The target is a DinB-like domain-containing protein from Bacillales, or possibly one domain of it. Its binding site is a largely helical surface, bordered by loops and short strands, where aromatic side chains and histidines lie among charged groups.

Target sequence: MSEKEQLLSEYGEWIDRVKELADRDETLWSTPLAEGKWTVREVVCHIFRWDEYFFAEAIEKIARGEAPTSEHLNYDEFNENARDYAKASTTEDLVRQTIAAREQLIEAIRSMPEDVYDGDYTDKDGHPFKVAQFIKDFIWHDKHHLRQLELIG

The starting design was a 91-residue minibinder: QLLISSEEEIFELFLKILKEQIKDYSDEDREYVLKVVNSPEFYELFMRFSNSFSSEEDLEDFADHFLQSVLSTNPEDFEYYLDRFFKILFN

A model of the two together, with the target as the first chain:
Amino acid sequence: MSEKEQLLSEYGEWIDRVKELADRDETLWSTPLAEGKWTVREVVCHIFRWDEYFFAEAIEKIARGEAPTSEHLNYDEFNENARDYAKASTTEDLVRQTIAAREQLIEAIRSMPEDVYDGDYTDKDGHPFKVAQFIKDFIWHDKHHLRQLELIG
Amino acid sequence: QLLISSEEEIFELFLKILKEQIKDYSDEDREYVLKVVNSPEFYELFMRFSNSFSSEEDLEDFADHFLQSVLSTNPEDFEYYLDRFFKILFN
Repeated sequence: MSEKEQLLSEYGEWIDRVKELADRDETLWSTPLAEGKWTVREVVCHIFRWDEYFFAEAIEKIARGEAPTSEHLNYDEFNENARDYAKASTTEDLVRQTIAAREQLIEAIRSMPEDVYDGDYTDKDGHPFKVAQFIKDFIWHDKHHLRQLELIG
Repeated sequence: QLLISSEEEIFELFLKILKEQIKDYSDEDREYVLKVVNSPEFYELFMRFSNSFSSEEDLEDFADHFLQSVLSTNPEDFEYYLDRFFKILFN
């Protein structure tokens, strides 16, 4: 199994965990992952909104032969806007959107020719963007929050 | 486990874990990693988010990923990487 195929398999594990969460009640979804931390709903939305951002500003563009337009944001503000979105979303809609956003990333990356996938890209601020590193960062990020979730049951 | 530790104790544990993980790295890579984690920028970000770590295992997994990411990043991009890494990934 290639590194790309292995990474995409791991990246897809989030979809399986969201499907499991979809069967849980609203009490769990409203539970903070730890005291003073975001709720399950907020963390799921947080991951969804970053998936949506990076699809639109990086992965879809690279797949089309264009340079990514991702940039250094006010990350705290972006994360707070994701929490506001979570409060306005039903669990059913959020689950559907989260799964669709991750599936979309995986399919776009899987469909890239090897030279596109392995390419050297520069984001809007002039900093390196590598598709493989992007996947590795967000696999770790998924697992970090999933470990928190396992602690609450 | 880490819930009762001070931020400084969590940082010291992280450094201990990190130093063990890099002991077989090249001198160049070890020097670069140690430069990054001893920087004021890293310390400030780590202290801000130290209560996100729930266990020593969590710190070990973080250290492993951090090392892979830092060694893939040129020193000139280091502040961009640190800000992105911590602020996207932690609350």

Every structure and binding outcome here was computed, and none was measured. Each mutant was made from the best design so far and compared with it. All mutations were in the binder.

## Mutant 1: D61S

Binder D61, in helix 4, lay against target R147 and formed a salt bridge with it. Serine was predicted to strengthen binding, and D61S was kept. S61 hydrogen-bonded to R147 and to target W140, which its backbone also engaged. A small hydroxyl side chain probably fitted between these residues better than a carboxylate.

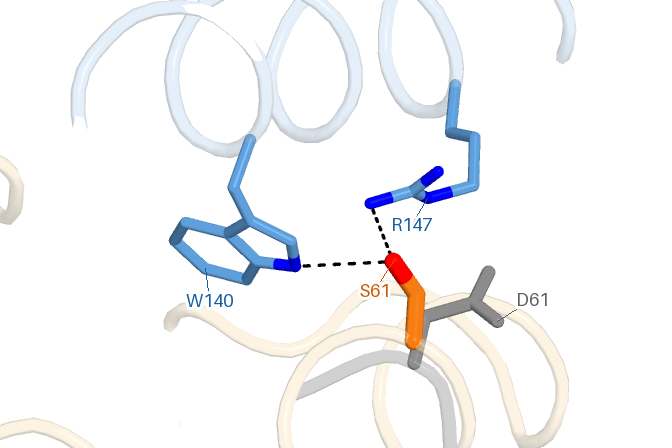
D61S beside target W140 and R147, with the old side chain gray, the new one orange and target residues blue. In every panel, a dashed line is a polar contact in that particular model; the discussion ignores those that don't recur across predictions.

## Mutant 2: Y80A, Y81R, F90L

In helix 5, Y80 touched target H72 and H127 and hydrogen-bonded to D123, Y81 hydrogen-bonded to target D137, and F90 rested on target W140 and H144. The modelled interaction got stronger, and all three mutations were carried forward.

A80 retained H127, L90 retained W140, and R81 formed a salt bridge with D137. Binder R84 also paired with target D123. Better charge pairing may have helped, though no mutation was tested alone.

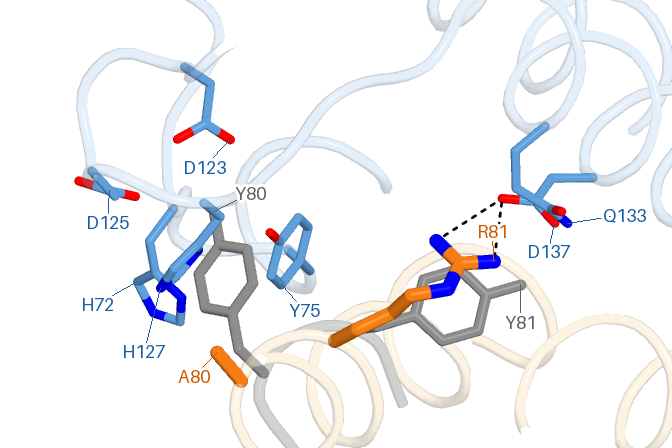
Y80A and Y81R with target H72, D123, H127 and D137.

## Mutant 3: N51D, D58V, I88V

N51 in helix 3 grazed target K37. D58 in helix 4 hydrogen-bonded to target H144 and formed a salt bridge with R147, while I88 in helix 5 nestled among target W50, Y75 and F138. Predicted binding weakened sharply.

D51 remained peripheral and V88 kept its aromatic neighbours, but V58 lost both polar links. That loss, or valine's smaller bulk at 88, could have contributed.

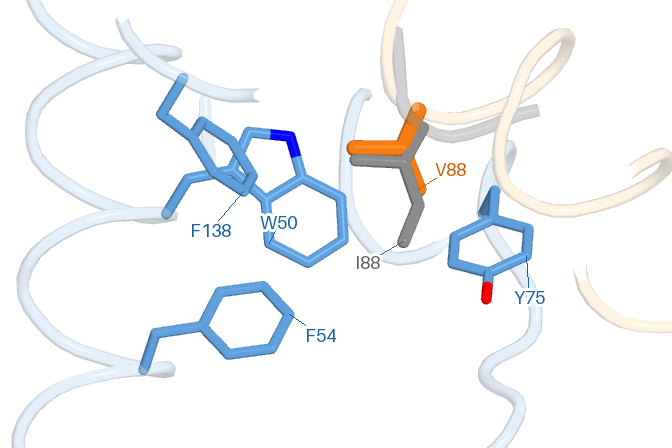
I88V among target W50, F54, Y75 and F138.

## Mutant 4: S54T, F62R, N91M

Loop residue S54 skimmed target R147, Q148 and L151, F62 in helix 4 leaned on target W140, and the terminal N91 hydrogen-bonded to target D76. The modelled interaction became much weaker, and the binder could not be placed reliably. Putting a charge where an aromatic ring had been was one possible cause.

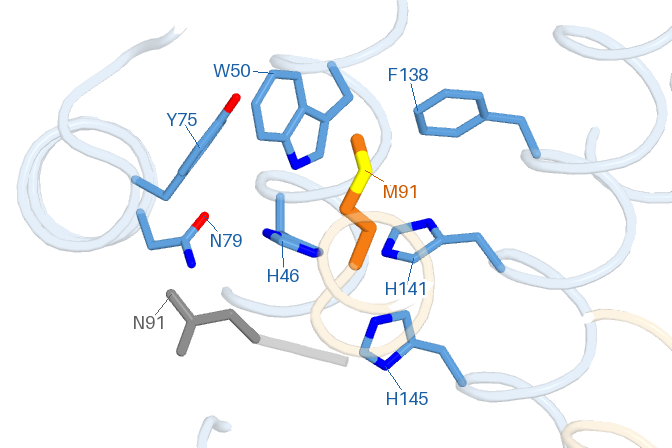
N91M, laid onto the earlier design's pose, near target H46, W50, Y75 and H141.

## Mutant 5: H65F

H65 in helix 4 lay across target K136, D137 and W140 and hydrogen-bonded to D137. Phenylalanine was predicted to weaken binding greatly. It touched the same residues but could not form the hydrogen bond, and binder Q68 lost its bond to target Q133. A ring pressed against a carboxylate apparently needed a polar group.

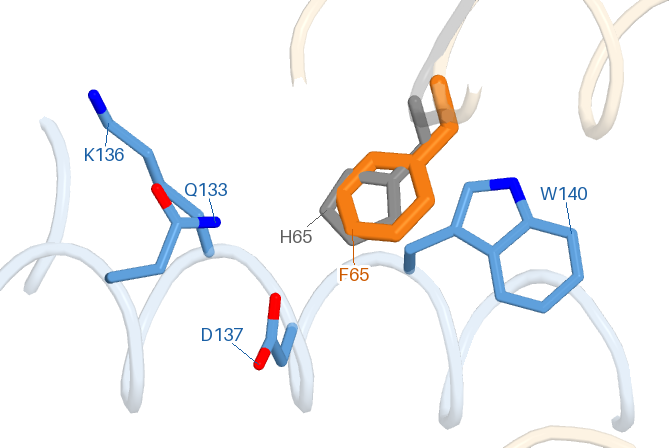
H65F with target Q133, K136, D137 and W140.

## Mutant 6: I88V, L90E

I88 occupied the target's aromatic pocket, and L90 rested on target W140. Together, the mutations made the modelled interaction far weaker. V88 lost target Y75 and met H141, while E90 left W140 for target W38. Both changes removed nonpolar surface, which probably loosened the end of helix 5.

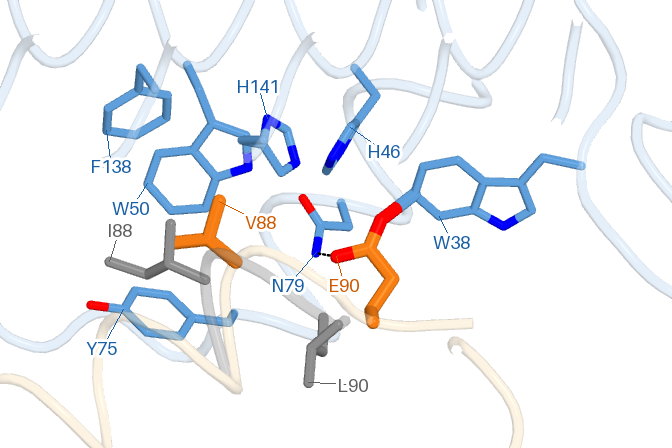
I88V and L90E near target W38, W50, Y75, F138 and H141.

## Mutant 7: F62N

The ring of F62 lay against target W140. With asparagine, predicted binding fell steeply, and no dependable arrangement of the complex emerged. A short polar amide was presumably a poor substitute beside the broad tryptophan ring.

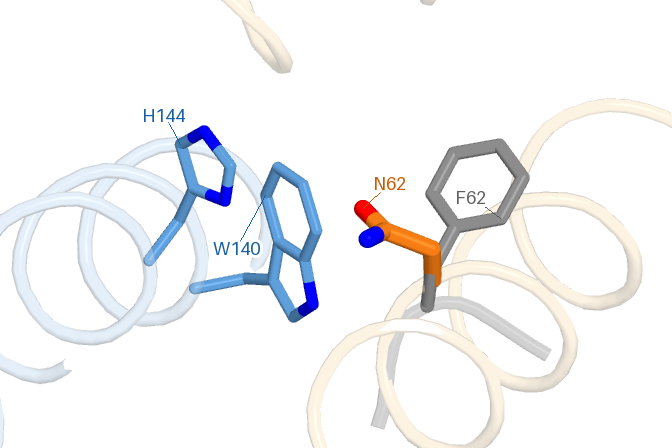
F62N beside target W140 and H144.

## Mutant 8: F62M

Here methionine replaced the same ring against target W140. The modelled interaction was much weaker. M62 still reached W140, but binder D58 lost its hydrogen bond to target H144. Taken with the arginine and asparagine mutants, this suggested that phenylalanine's flat, rigid shape mattered beyond its hydrophobicity.

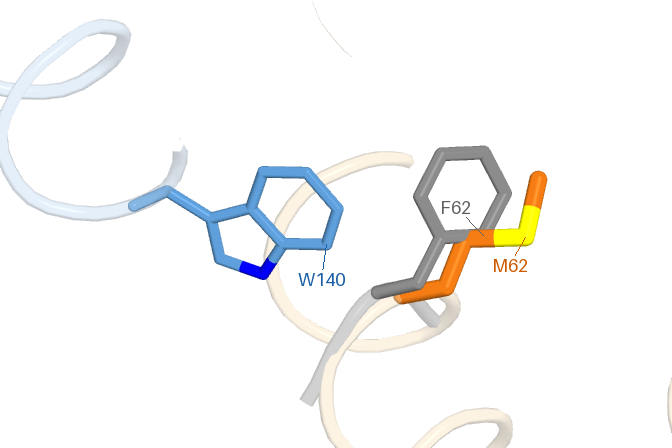
F62M against target W140.

## Mutant 9: N91D

The terminal N91 hydrogen-bonded to target D76. Aspartate was predicted to weaken binding. Although nearly identical in shape, it lacked the amide's hydrogen-bond donor and put a negative charge close to D76, probably turning attraction into repulsion.

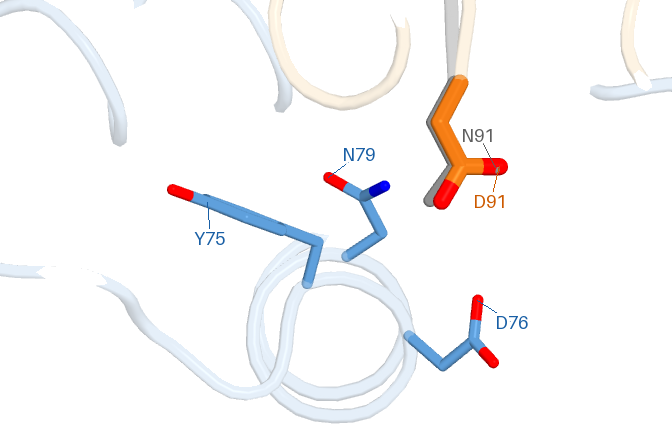
N91D near target Y75, D76 and N79.

## Mutant 10: D58V

D58 bridged target H144 and R147. With valine as the only change, the modelled interaction got weaker. V58 merely brushed R147, having neither a charge nor a hydrogen-bonding side chain. The drop was smaller than in mutant 3, implying that N51D, I88V or both had added to that loss.

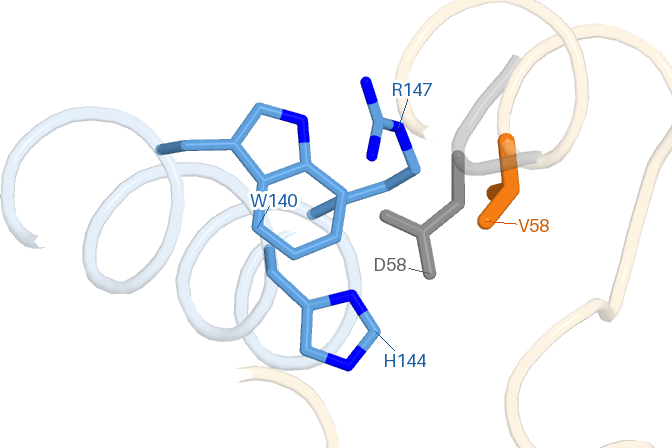
D58V with target W140, H144 and R147.

## Mutant 11: K87T, I88M, N91M

K87 in helix 5 lay along target Y75, I88 sat in the aromatic pocket, and N91 bonded to target D76. This combination was predicted to weaken binding severely.

T87 scarcely reached Y75, M88 shifted toward target D137 and H141, and M91 entered the pocket of W50, F54, Y75 and F138. The rearrangement may have disturbed helix 4, since binder D58 lost its bond to target H144.

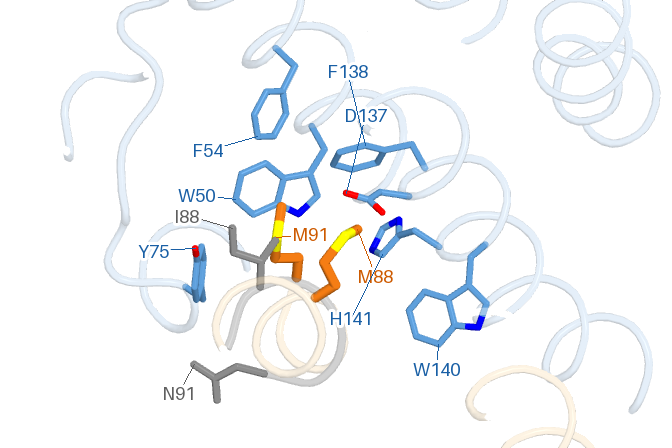
N91M and I88M, with the old binder laid onto the new pose, among target W50, Y75, F138 and H141.

## Mutant 12: N51E, D58Q

N51 lay at the fringe near target K37, while D58 held target H144 and R147. Predicted binding weakened. E51 remained marginal, and Q58 lost both the hydrogen bond and the salt bridge. As with valine, the missing negative charge at 58 was a likely cause, though N51E could have contributed.

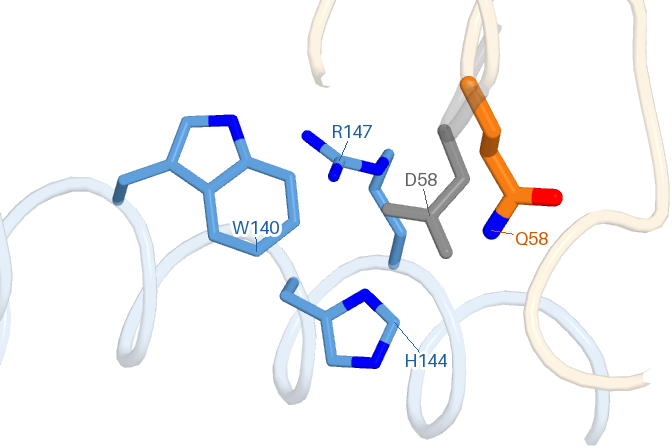
D58Q near target W140, H144 and R147.

## Mutant 13: N38D, K87E

N38 in helix 2 had no persistent contact with the target, and K87 rested on target Y75. The modelled interaction got stronger, so both mutations were kept.

D38 stayed clear of the target. E87 still lay on Y75 but brought a like charge near target D76, and binder R81 lost its salt bridge to target D137. These contacts did not explain the gain.

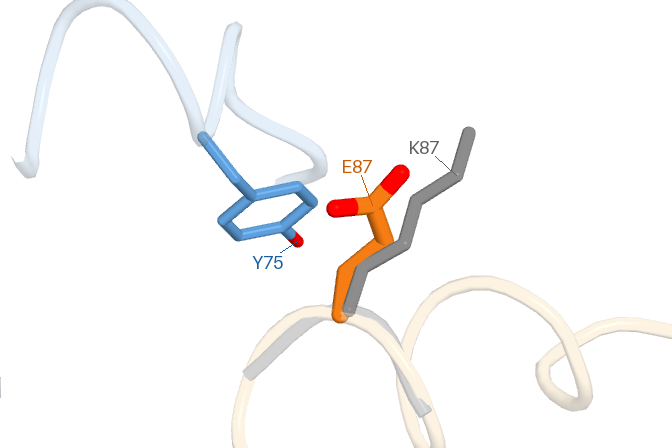
K87E beside target Y75.

## Mutant 14: R84Y, L89V

In helix 5, R84 lay on target Y75 and formed salt bridges with D123 and D125, while L89 touched target D137, W140 and H141. The pair was predicted to weaken binding substantially. Y84 gave up the salt bridges and only grazed target F54 and Y75, and the shorter V89 lost H141. Either loss could have mattered.

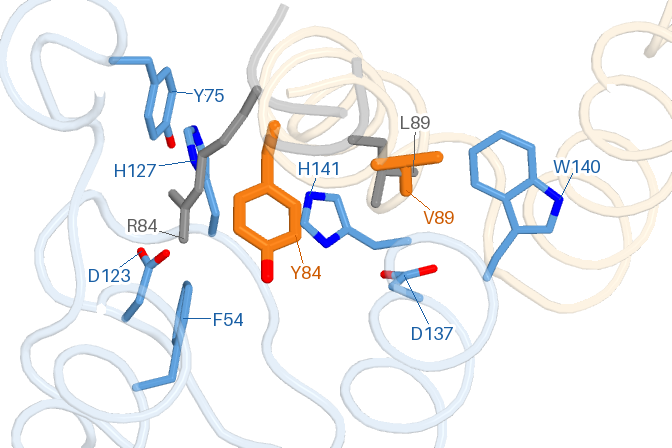
R84Y and L89V with target Y75, D123, D137, W140 and H141.

## Mutant 15: D58S, L89F

D58 engaged target H144 and R147, and L89 fitted against target D137, W140 and H141. The modelled interaction weakened greatly. S58 lost its hold on H144 and R147, like the other neutral replacements. F89 added contact with target F138, but its bulk may have caused crowding, as binder H65 drew away from target K136.

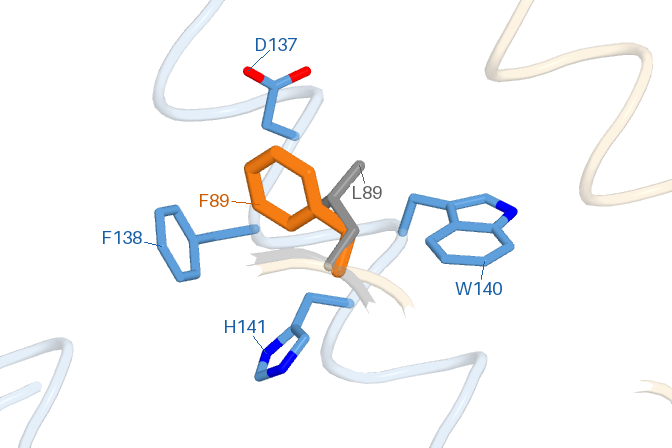
L89F among target D137, F138, W140 and H141.

## Mutant 16: S54T, A80T, I88F

S54 touched target Q148, A80 skimmed target H127, and I88 sat among target W50, Y75 and F138. Predicted binding was far weaker. T54 moved to target L151, T80 remained marginal, and F88 added target H141 while binder L89 lost it. The larger ring may have displaced its neighbour, but its effect was not isolated.

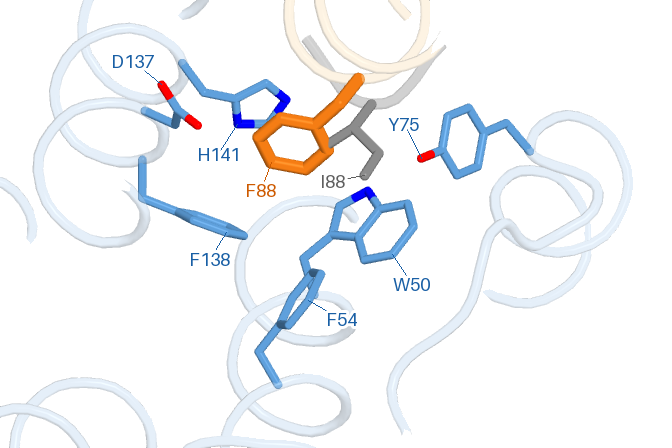
I88F among target W50, Y75, F138 and H141.

## The final design and its target

Mutant 13 was the best overall, carrying N38D, D61S, Y80A, Y81R, K87E and F90L. It was predicted to bind far more strongly than the starting design, with a confidently modelled interface.

Final sequence: QLLISSEEEIFELFLKILKEQIKDYSDEDREYVLKVVDSPEFYELFMRFSNSFSSEEDLESFADHFLQSVLSTNPEDFEARLDRFFEILLN

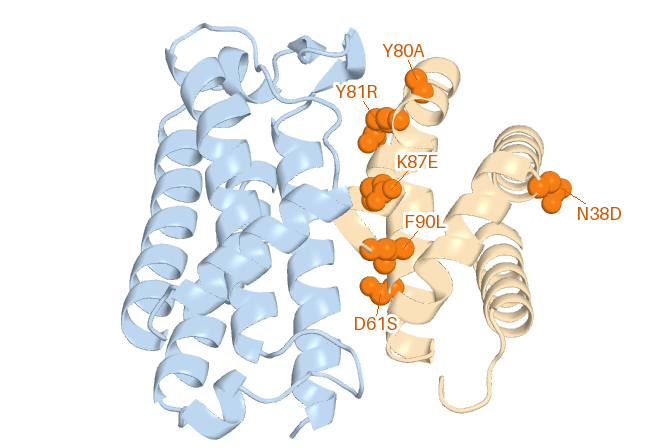
The final complex, with the target pale blue, the binder pale orange and side chains that differ from the start as orange spheres.

The predictions favored an interface carried by binder helices 4 and 5. On helix 4, they favored aspartate at 58 for target H144 and R147, serine at 61 for W140 and R147, phenylalanine at 62 against W140, and a hydrogen-bonding histidine at 65 for D137.

On helix 5, where the evidence came from combined mutations, they favored arginine at 84 for target D123 and D125, isoleucine at 88 among W50, Y75 and F138, and leucines at 89 and 90 beside W140. At position 91, a neutral amide suited target D76.

The changes to avoid, according to the predictions, were neutralizing 58, removing the ring at 62, making 65 nonpolar and placing an acid at 91. Every mutant that altered 88 or 89 also had much weaker predicted binding, even when it added contacts.